# Substitutions in a nanobody modelled against HrpB1/HrpK

The target is HrpB1/HrpK, a type III secretion protein from Burkholderia, or possibly one domain of it. The site is a largely hydrophobic helical surface bordered by a charged C-terminal tail.

Target sequence: MMELLTELPADAPAMAQAIIEHIEANELDEAEALLARMHDVYPETREVHVFAVTIALVRGRPHEAWQIVNGLPDDRAPELKAICLKVLDDPSWHGYATAHEDSTDPYVRLAMRRLLERD

Starting nanobody (VHH): QVQLVESGGGLVQPGGSLRLSCAASGFTRSLYEMAWFRQAPGKEREGVSWLKLGSGRTTYVDSVKDRFTISRHNANNTVYLQMNMLKPEDTAIYYCAAGTMLPLRIYRGEYVYWGQGTQVTVSS

Computed backbone of the complex, before any changes:
Amino acid sequence: MMELLTELPADAPAMAQAIIEHIEANELDEAEALLARMHDVYPETREVHVFAVTIALVRGRPHEAWQIVNGLPDDRAPELKAICLKVLDDPSWHGYATAHEDSTDPYVRLAMRRLLERD
Amino acid sequence: QVQLVESGGGLVQPGGSLRLSCAASGFTRSLYEMAWFRQAPGKEREGVSWLKLGSGRTTYVDSVKDRFTISRHNANNTVYLQMNMLKPEDTAIYYCAAGTMLPLRIYRGEYVYWGQGTQVTVSS
Repeated sequence: MMELLTELPADAPAMAQAIIEHIEANELDEAEALLARMHDVYPETREVHVFAVTIALVRGRPHEAWQIVNGLPDDRAPELKAICLKVLDDPSWHGYATAHEDSTDPYVRLAMRRLLERD
Repeated sequence: QVQLVESGGGLVQPGGSLRLSCAASGFTRSLYEMAWFRQAPGKEREGVSWLKLGSGRTTYVDSVKDRFTISRHNANNTVYLQMNMLKPEDTAIYYCAAGTMLPLRIYRGEYVYWGQGTQVTVSS
């Protein structure tokens, strides 16, 4: 999923960076507003779930974060699924992590190995 | 968000001991690792000790191995650094840091949360 950020349209990377900065500053209403605008201007970015999941987690709403990704196919956003489940203390996170710890996607691989403490 | 507050620093003679504490508050369920860093005057901040919050596994930089011990109480948000056999070269500001499993940060290996630091001075 982080790979999708590098393939965004011309000014979408700047919008994505600004969303990240808002999240880091705990300016979550601003982050959500900019995320909604990015989705409106660049509808293809609606397939990028990392921002909405992160915002929900930072708000302390891990069940809402899980609802964003739980309906996706097994090969979509496995790192977001595993993270949400681990925050929820749902042991099924381990299955996602072990299934994808050798992923060809370097971001998925790193995330899974860190959750498993094998980095 | 998560806030980290260090305590326990002070002045101590060579060979002495100190115990640092790092209290975490807020959304601590997002944390997967807590660590101690230090920064001596005129030097870059360096890692000292790391604690994996899932397994309890600990790691130390070679210069403090067998002298420092990182630990935590069961199921609490407080991490400790027991520092024994202190040397003048251990003089530094010690920072508590925490790694998060939040998606935008877990990929980078960066510590998102930092305390303000506590001074440790080792001198006669």

Numbering runs sequentially along each chain and follows no antibody scheme. All structures and changes in binding are computational predictions, unconfirmed by measurement.

Initially, the binder's CDR3 covers hydrophobic target residues including Phe51, Ile83 and Leu115. CDR1 lies near target Leu57 and Val87, while CDR2 engages Glu117 and Asp119 in the tail. Each mutant is compared with the template, the best design up to that point. Substitutions always refer to the binder.

## Leu104Ile

Leu104Ile, in CDR3, increases predicted affinity and becomes the template. Leucine touches target Val50, Phe51 and Thr54; isoleucine gives up Val50 but reaches Ile20 and Ile23. Its different branching may suit this hydrophobic patch in the current pose.

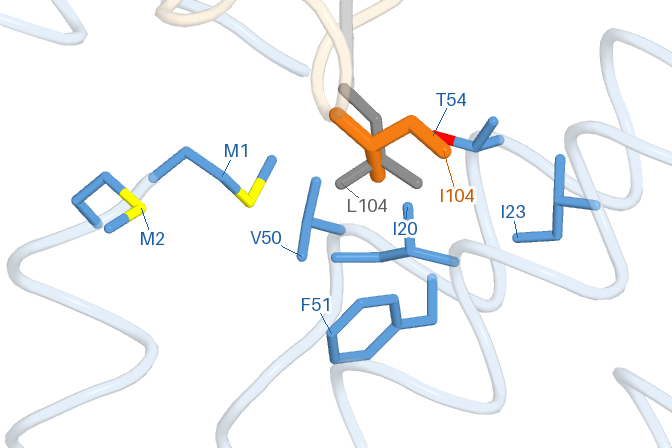
Leu104Ile with target Ile20, Ile23, Val50, Phe51 and Thr54 (old side chain gray, new orange, target blue). Throughout, dashed lines are the polar contacts of just the one model drawn; the text goes by what most predictions agree on, which may be fewer bonds.

## Gly54Leu and Val112Ala

Gly54Leu (CDR2) with Val112Ala (CDR3) scores level with the template, which is retained. Leucine keeps glycine's backbone hydrogen bond to target Glu117 and adds packing against Trp93 and Glu117, without evident net benefit. Neither residue at position 112 steadily contacts the target.

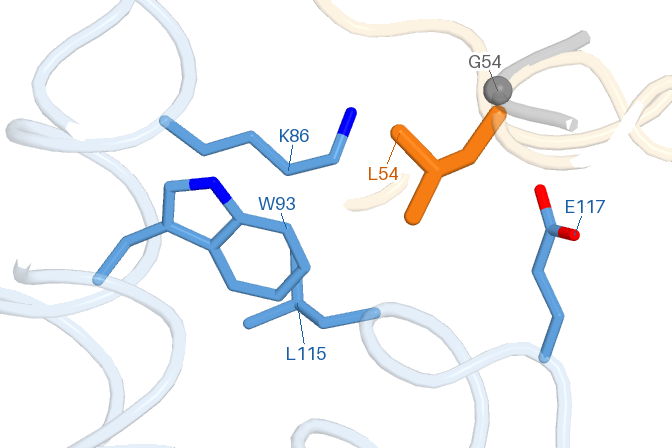
Gly54Leu with target Lys86, Trp93, Leu115 and Glu117.

## Arg29Ser and Arg105Tyr

Combining Arg29Ser (CDR1) and Arg105Tyr (CDR3) improves the modelled interface, and both are carried forward. Position 29 loses a salt bridge to target Asp89 and a hydrogen bond to the Val87 backbone. Position 105 loses its salt bridge to Glu24, but tyrosine rests against both Glu24 and Ile20. Added nonpolar contact may compensate, although neither substitution can be credited alone.

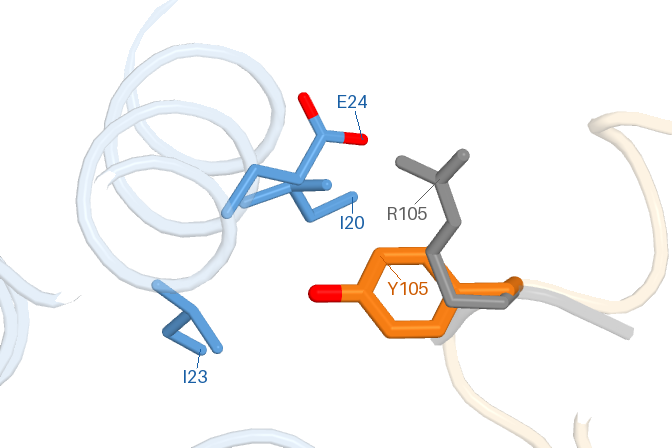
Arg105Tyr with target Ile20, Ile23 and Glu24.

## Tyr105Pro

The Tyr105Pro mutant scores far below the template and is discarded. Tyrosine's contacts with target Ile20 and Glu24 disappear, and proline forms no stable replacements. Its short ring probably cannot reach the helix and may also constrain the loop.

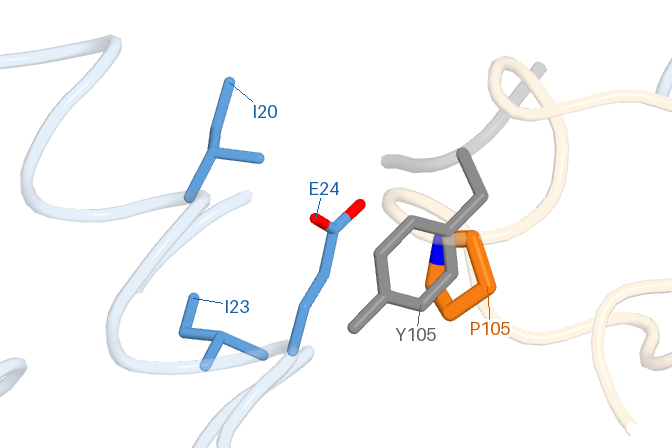
Tyr105Pro with target Ile20, Ile23 and Glu24.

## Ser55Gln

With Ser55Gln in CDR2, predicted affinity decreases sharply, so serine stays. Serine hydrogen-bonds to target Glu117 through both backbone and side chain. The mutant cannot be placed reliably, so any explanation is tentative, but glutamine may be too long for that geometry.

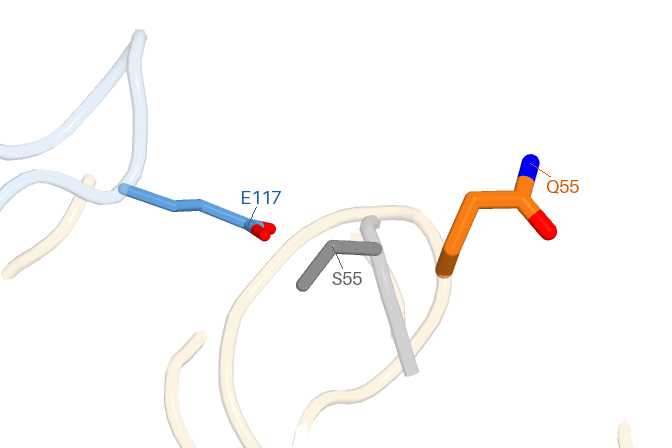
Ser55Gln laid onto the template's pose, with target Glu117.

## Leu31Ile and Tyr105Asp

Leu31Ile (CDR1) with Tyr105Asp underperforms in silico and is not kept. Position 31 has no lasting target contact in either form. Aspartate loses tyrosine's contacts with target Ile20 and Glu24 and only grazes Arg114. A short acidic side chain plausibly suits this hydrophobic and acidic surface poorly, though Leu31Ile could contribute.

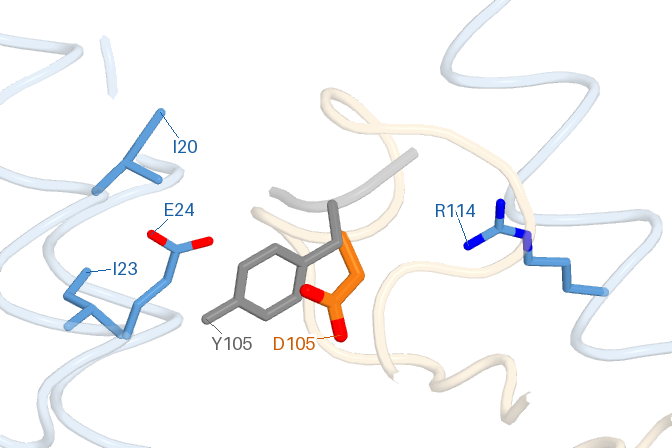
Tyr105Asp with target Ile20, Ile23, Glu24 and Arg114.

## Met101Thr

The CDR3 mutant Met101Thr is expected to be a stronger binder and becomes the template. Methionine contacts target Ile83, Lys86 and Leu115, whereas threonine meets Arg114 and Leu115. Binder Ile106 gains a backbone hydrogen bond to Arg114, while Tyr105 leaves Ile20. The smaller residue may let the loop settle against the end of the target's last helix.

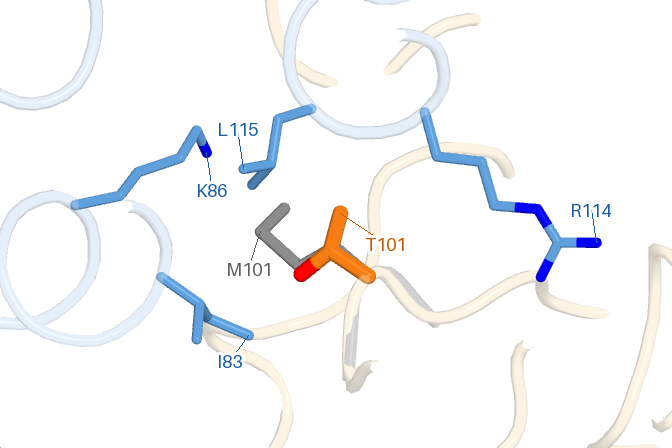
Met101Thr with target Ile83, Lys86, Arg114 and Leu115.

## Phe27Val

Phe27Val, in CDR1, makes the modelled interface deteriorate markedly and is rejected. Phenylalanine spans target Leu57 and Val58, but valine reaches only Val58. Binder Pro103 picks up Leu57, apparently without making up for the ring's broad hydrophobic surface.

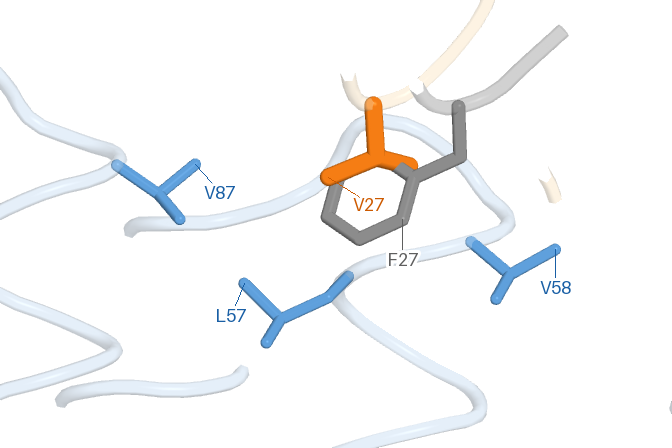
Phe27Val with target Leu57, Val58 and Val87.

## Ser29Arg and Lys52Arg

Ser29Arg with Lys52Arg (CDR2) scores far below the template, and neither is adopted. In the template, Ser29 merely brushes target Val87, while Lys52 lies against Glu117 and forms a salt bridge with Asp119. The mutant has no dependable pose. Earlier designs accommodate Arg29, so the bulkier charged group at 52 is the likelier cause, but it is not tested alone.

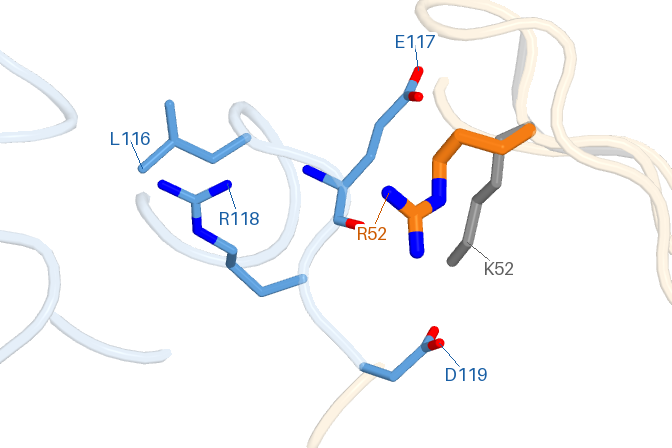
Lys52Arg laid onto the template's pose, with target Leu116, Glu117, Arg118 and Asp119.

## Tyr105Met

Predicted affinity decreases with Tyr105Met, and tyrosine is retained. Both side chains lie against target Glu24, so the contacts do not explain the difference. A rigid ring may fit better than a flexible chain.

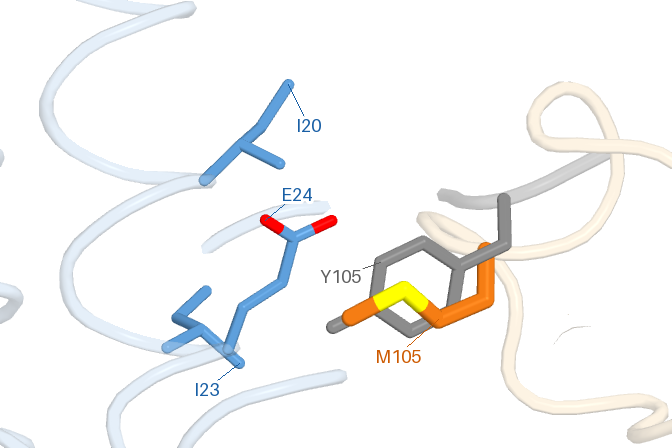
Tyr105Met with target Ile20, Ile23 and Glu24.

## Ser30Ile

The CDR1 mutant Ser30Ile is expected to be a much weaker binder and is set aside. Serine only skims target Ile83, and isoleucine skims Ile83 and Val87. These marginal contacts do not account for so large a decline.

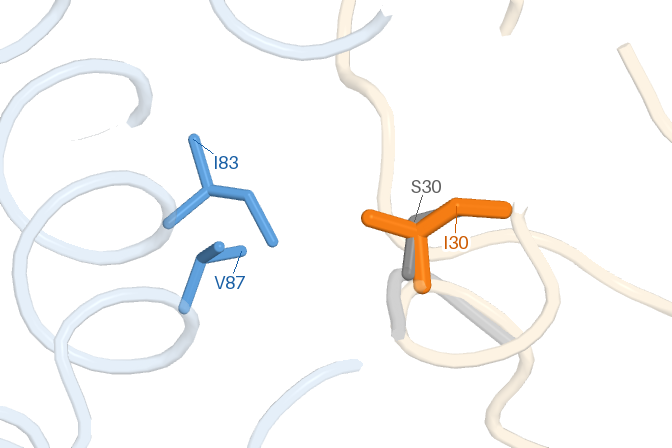
Ser30Ile with target Ile83 and Val87.

## Ile104Ala and Tyr107Phe

Together, Ile104Ala and Tyr107Phe in CDR3 outperform the template in silico and are carried forward. The pose shifts. Ile104 contacts target Ile20, Val50, Phe51 and Thr54, whereas alanine sits against target Tyr107, Leu110 and Ala111. Binder Tyr107 hydrogen-bonds to target Glu3 and touches target Tyr107; phenylalanine instead meets Ile23 and makes a backbone hydrogen bond to Arg114.

Binder Tyr105 leaves Glu24 for a hydrophobic patch around target Phe51, which Ile106 now shares. This repacking may explain the gain, but the two substitutions cannot be separated.

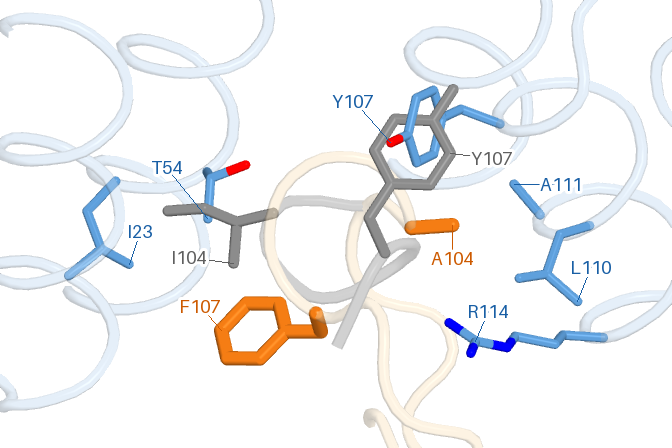
Ile104Ala and Tyr107Phe, with the old binder laid onto the new pose, beside target Ile23, Thr54, Tyr107, Leu110, Ala111 and Arg114.

## Phe27Leu and Tyr105Trp

Under Phe27Leu and Tyr105Trp, the modelled interface deteriorates severely, and the template stands. Of phenylalanine's contacts with target Leu57, Val58 and Val87, leucine keeps only Val58. Tyrosine sits among target Met2, Ile20, Val50, Phe51 and Tyr107, but tryptophan moves to Ile23, Glu24 and Thr54. The pose shifts, and binder Lys52 loses its salt bridge to Asp119. Either lost coverage at 27 or excess bulk at 105 could be responsible.

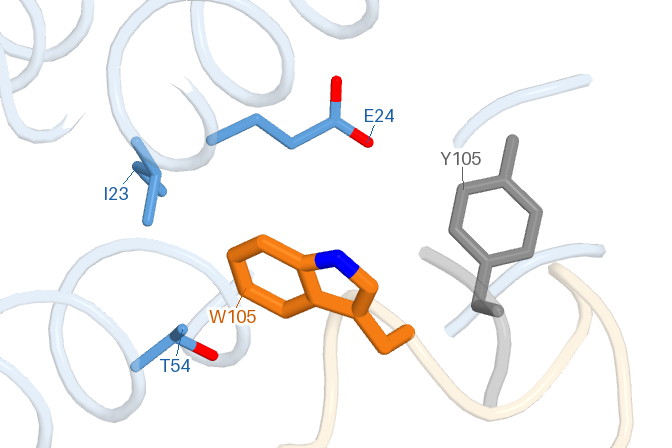
Tyr105Trp, with the old binder laid onto the new pose, beside target Ile23, Glu24 and Thr54.

## Tyr32Phe

Tyr32Phe, in CDR1, greatly decreases predicted affinity and is dropped. Tyrosine lies against target Arg114, whereas the mutant yields no trustworthy complex. Only the hydroxyl is removed, which suggests that it matters, although the modelled contacts do not show how.

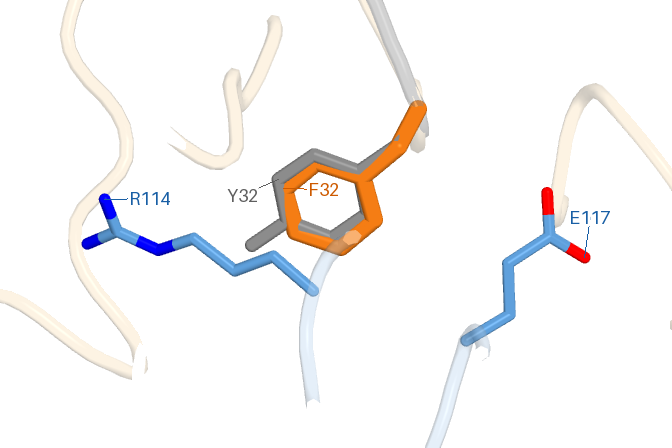
Tyr32Phe laid onto the template's pose, with target Arg114 and Glu117.

## Tyr32Trp and Pro103His

The mutant carrying Tyr32Trp and Pro103His (CDR3) underperforms badly in silico and is not adopted. Its placement is uncertain. Tryptophan replaces the tyrosine beside target Arg114, while histidine replaces a proline nestled among Val50, Thr54, Leu80 and Ile83. A larger, polar ring probably fits that pocket poorly, but the change at 32 might suffice alone.

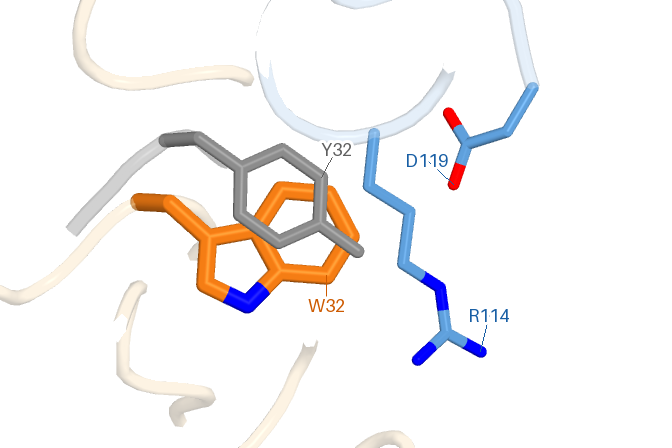
Tyr32Trp with target Arg114 and Asp119.

## Tyr105Arg

Tyr105Arg scores far below the template, which is kept, and gives no reliable pose. Arginine at this position pairs with target Glu24 in earlier designs, but Tyr105 now lies among Met2, Ile20, Val50, Phe51 and Tyr107. Burying a charge there is probably costly, so a position's requirements appear to depend on the pose.

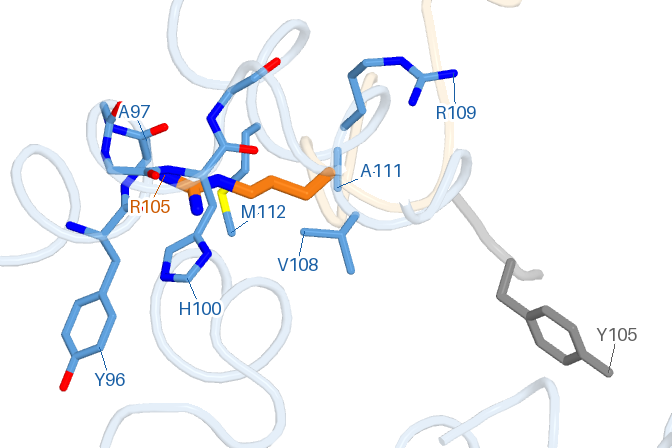
Tyr105Arg laid onto the template's pose, with target residues including Tyr96, His100, Val108 and Ala111.

## The resulting design

The best design overall is the template established by Ile104Ala and Tyr107Phe. Relative to the start, it carries Arg29Ser, Met101Thr, Leu104Ala, Arg105Tyr and Tyr107Phe. It scores far above the starting nanobody, and its interface is predicted with confidence.

Final sequence: QVQLVESGGGLVQPGGSLRLSCAASGFTSSLYEMAWFRQAPGKEREGVSWLKLGSGRTTYVDSVKDRFTISRHNANNTVYLQMNMLKPEDTAIYYCAAGTTLPAYIFRGEYVYWGQGTQVTVSS

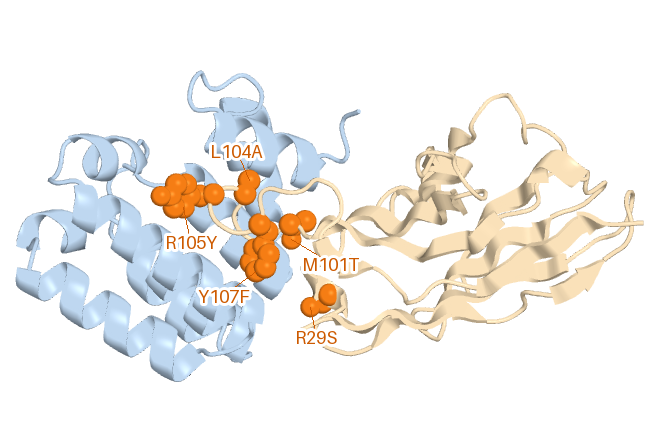
The final complex, with the target pale blue, the binder pale orange and side chains that differ from the start as orange spheres.

## What the target asks of a binder

The predictions favor a hydrophobic CDR3 with well-matched side-chain sizes. Binder Pro103 fits between target Val50, Thr54, Leu80 and Ile83, while Tyr105 and Ile106 cover the patch around Ile20 and Phe51. Threonine is preferred to methionine at 101, and a small Ala104 is favored in combination with Phe107. The binder's backbone at 107 to 109 hydrogen-bonds to target Arg114.

Around this core, the models favor binder Phe27 over target Leu57, Val58 and Val87, and Tyr32 beside Arg114. The target's acidic tail is met by a small hydrogen-bonding Ser55 at Glu117 and by the binder's basic Lys52 and Arg57 at Asp119.

The predictions argue against smaller aliphatic residues at 27, enlarging Ser30 or Ser55, and replacing Tyr32 or Tyr105, even conservatively. Arg52 and His103 are suspect, though each appears only alongside another substitution.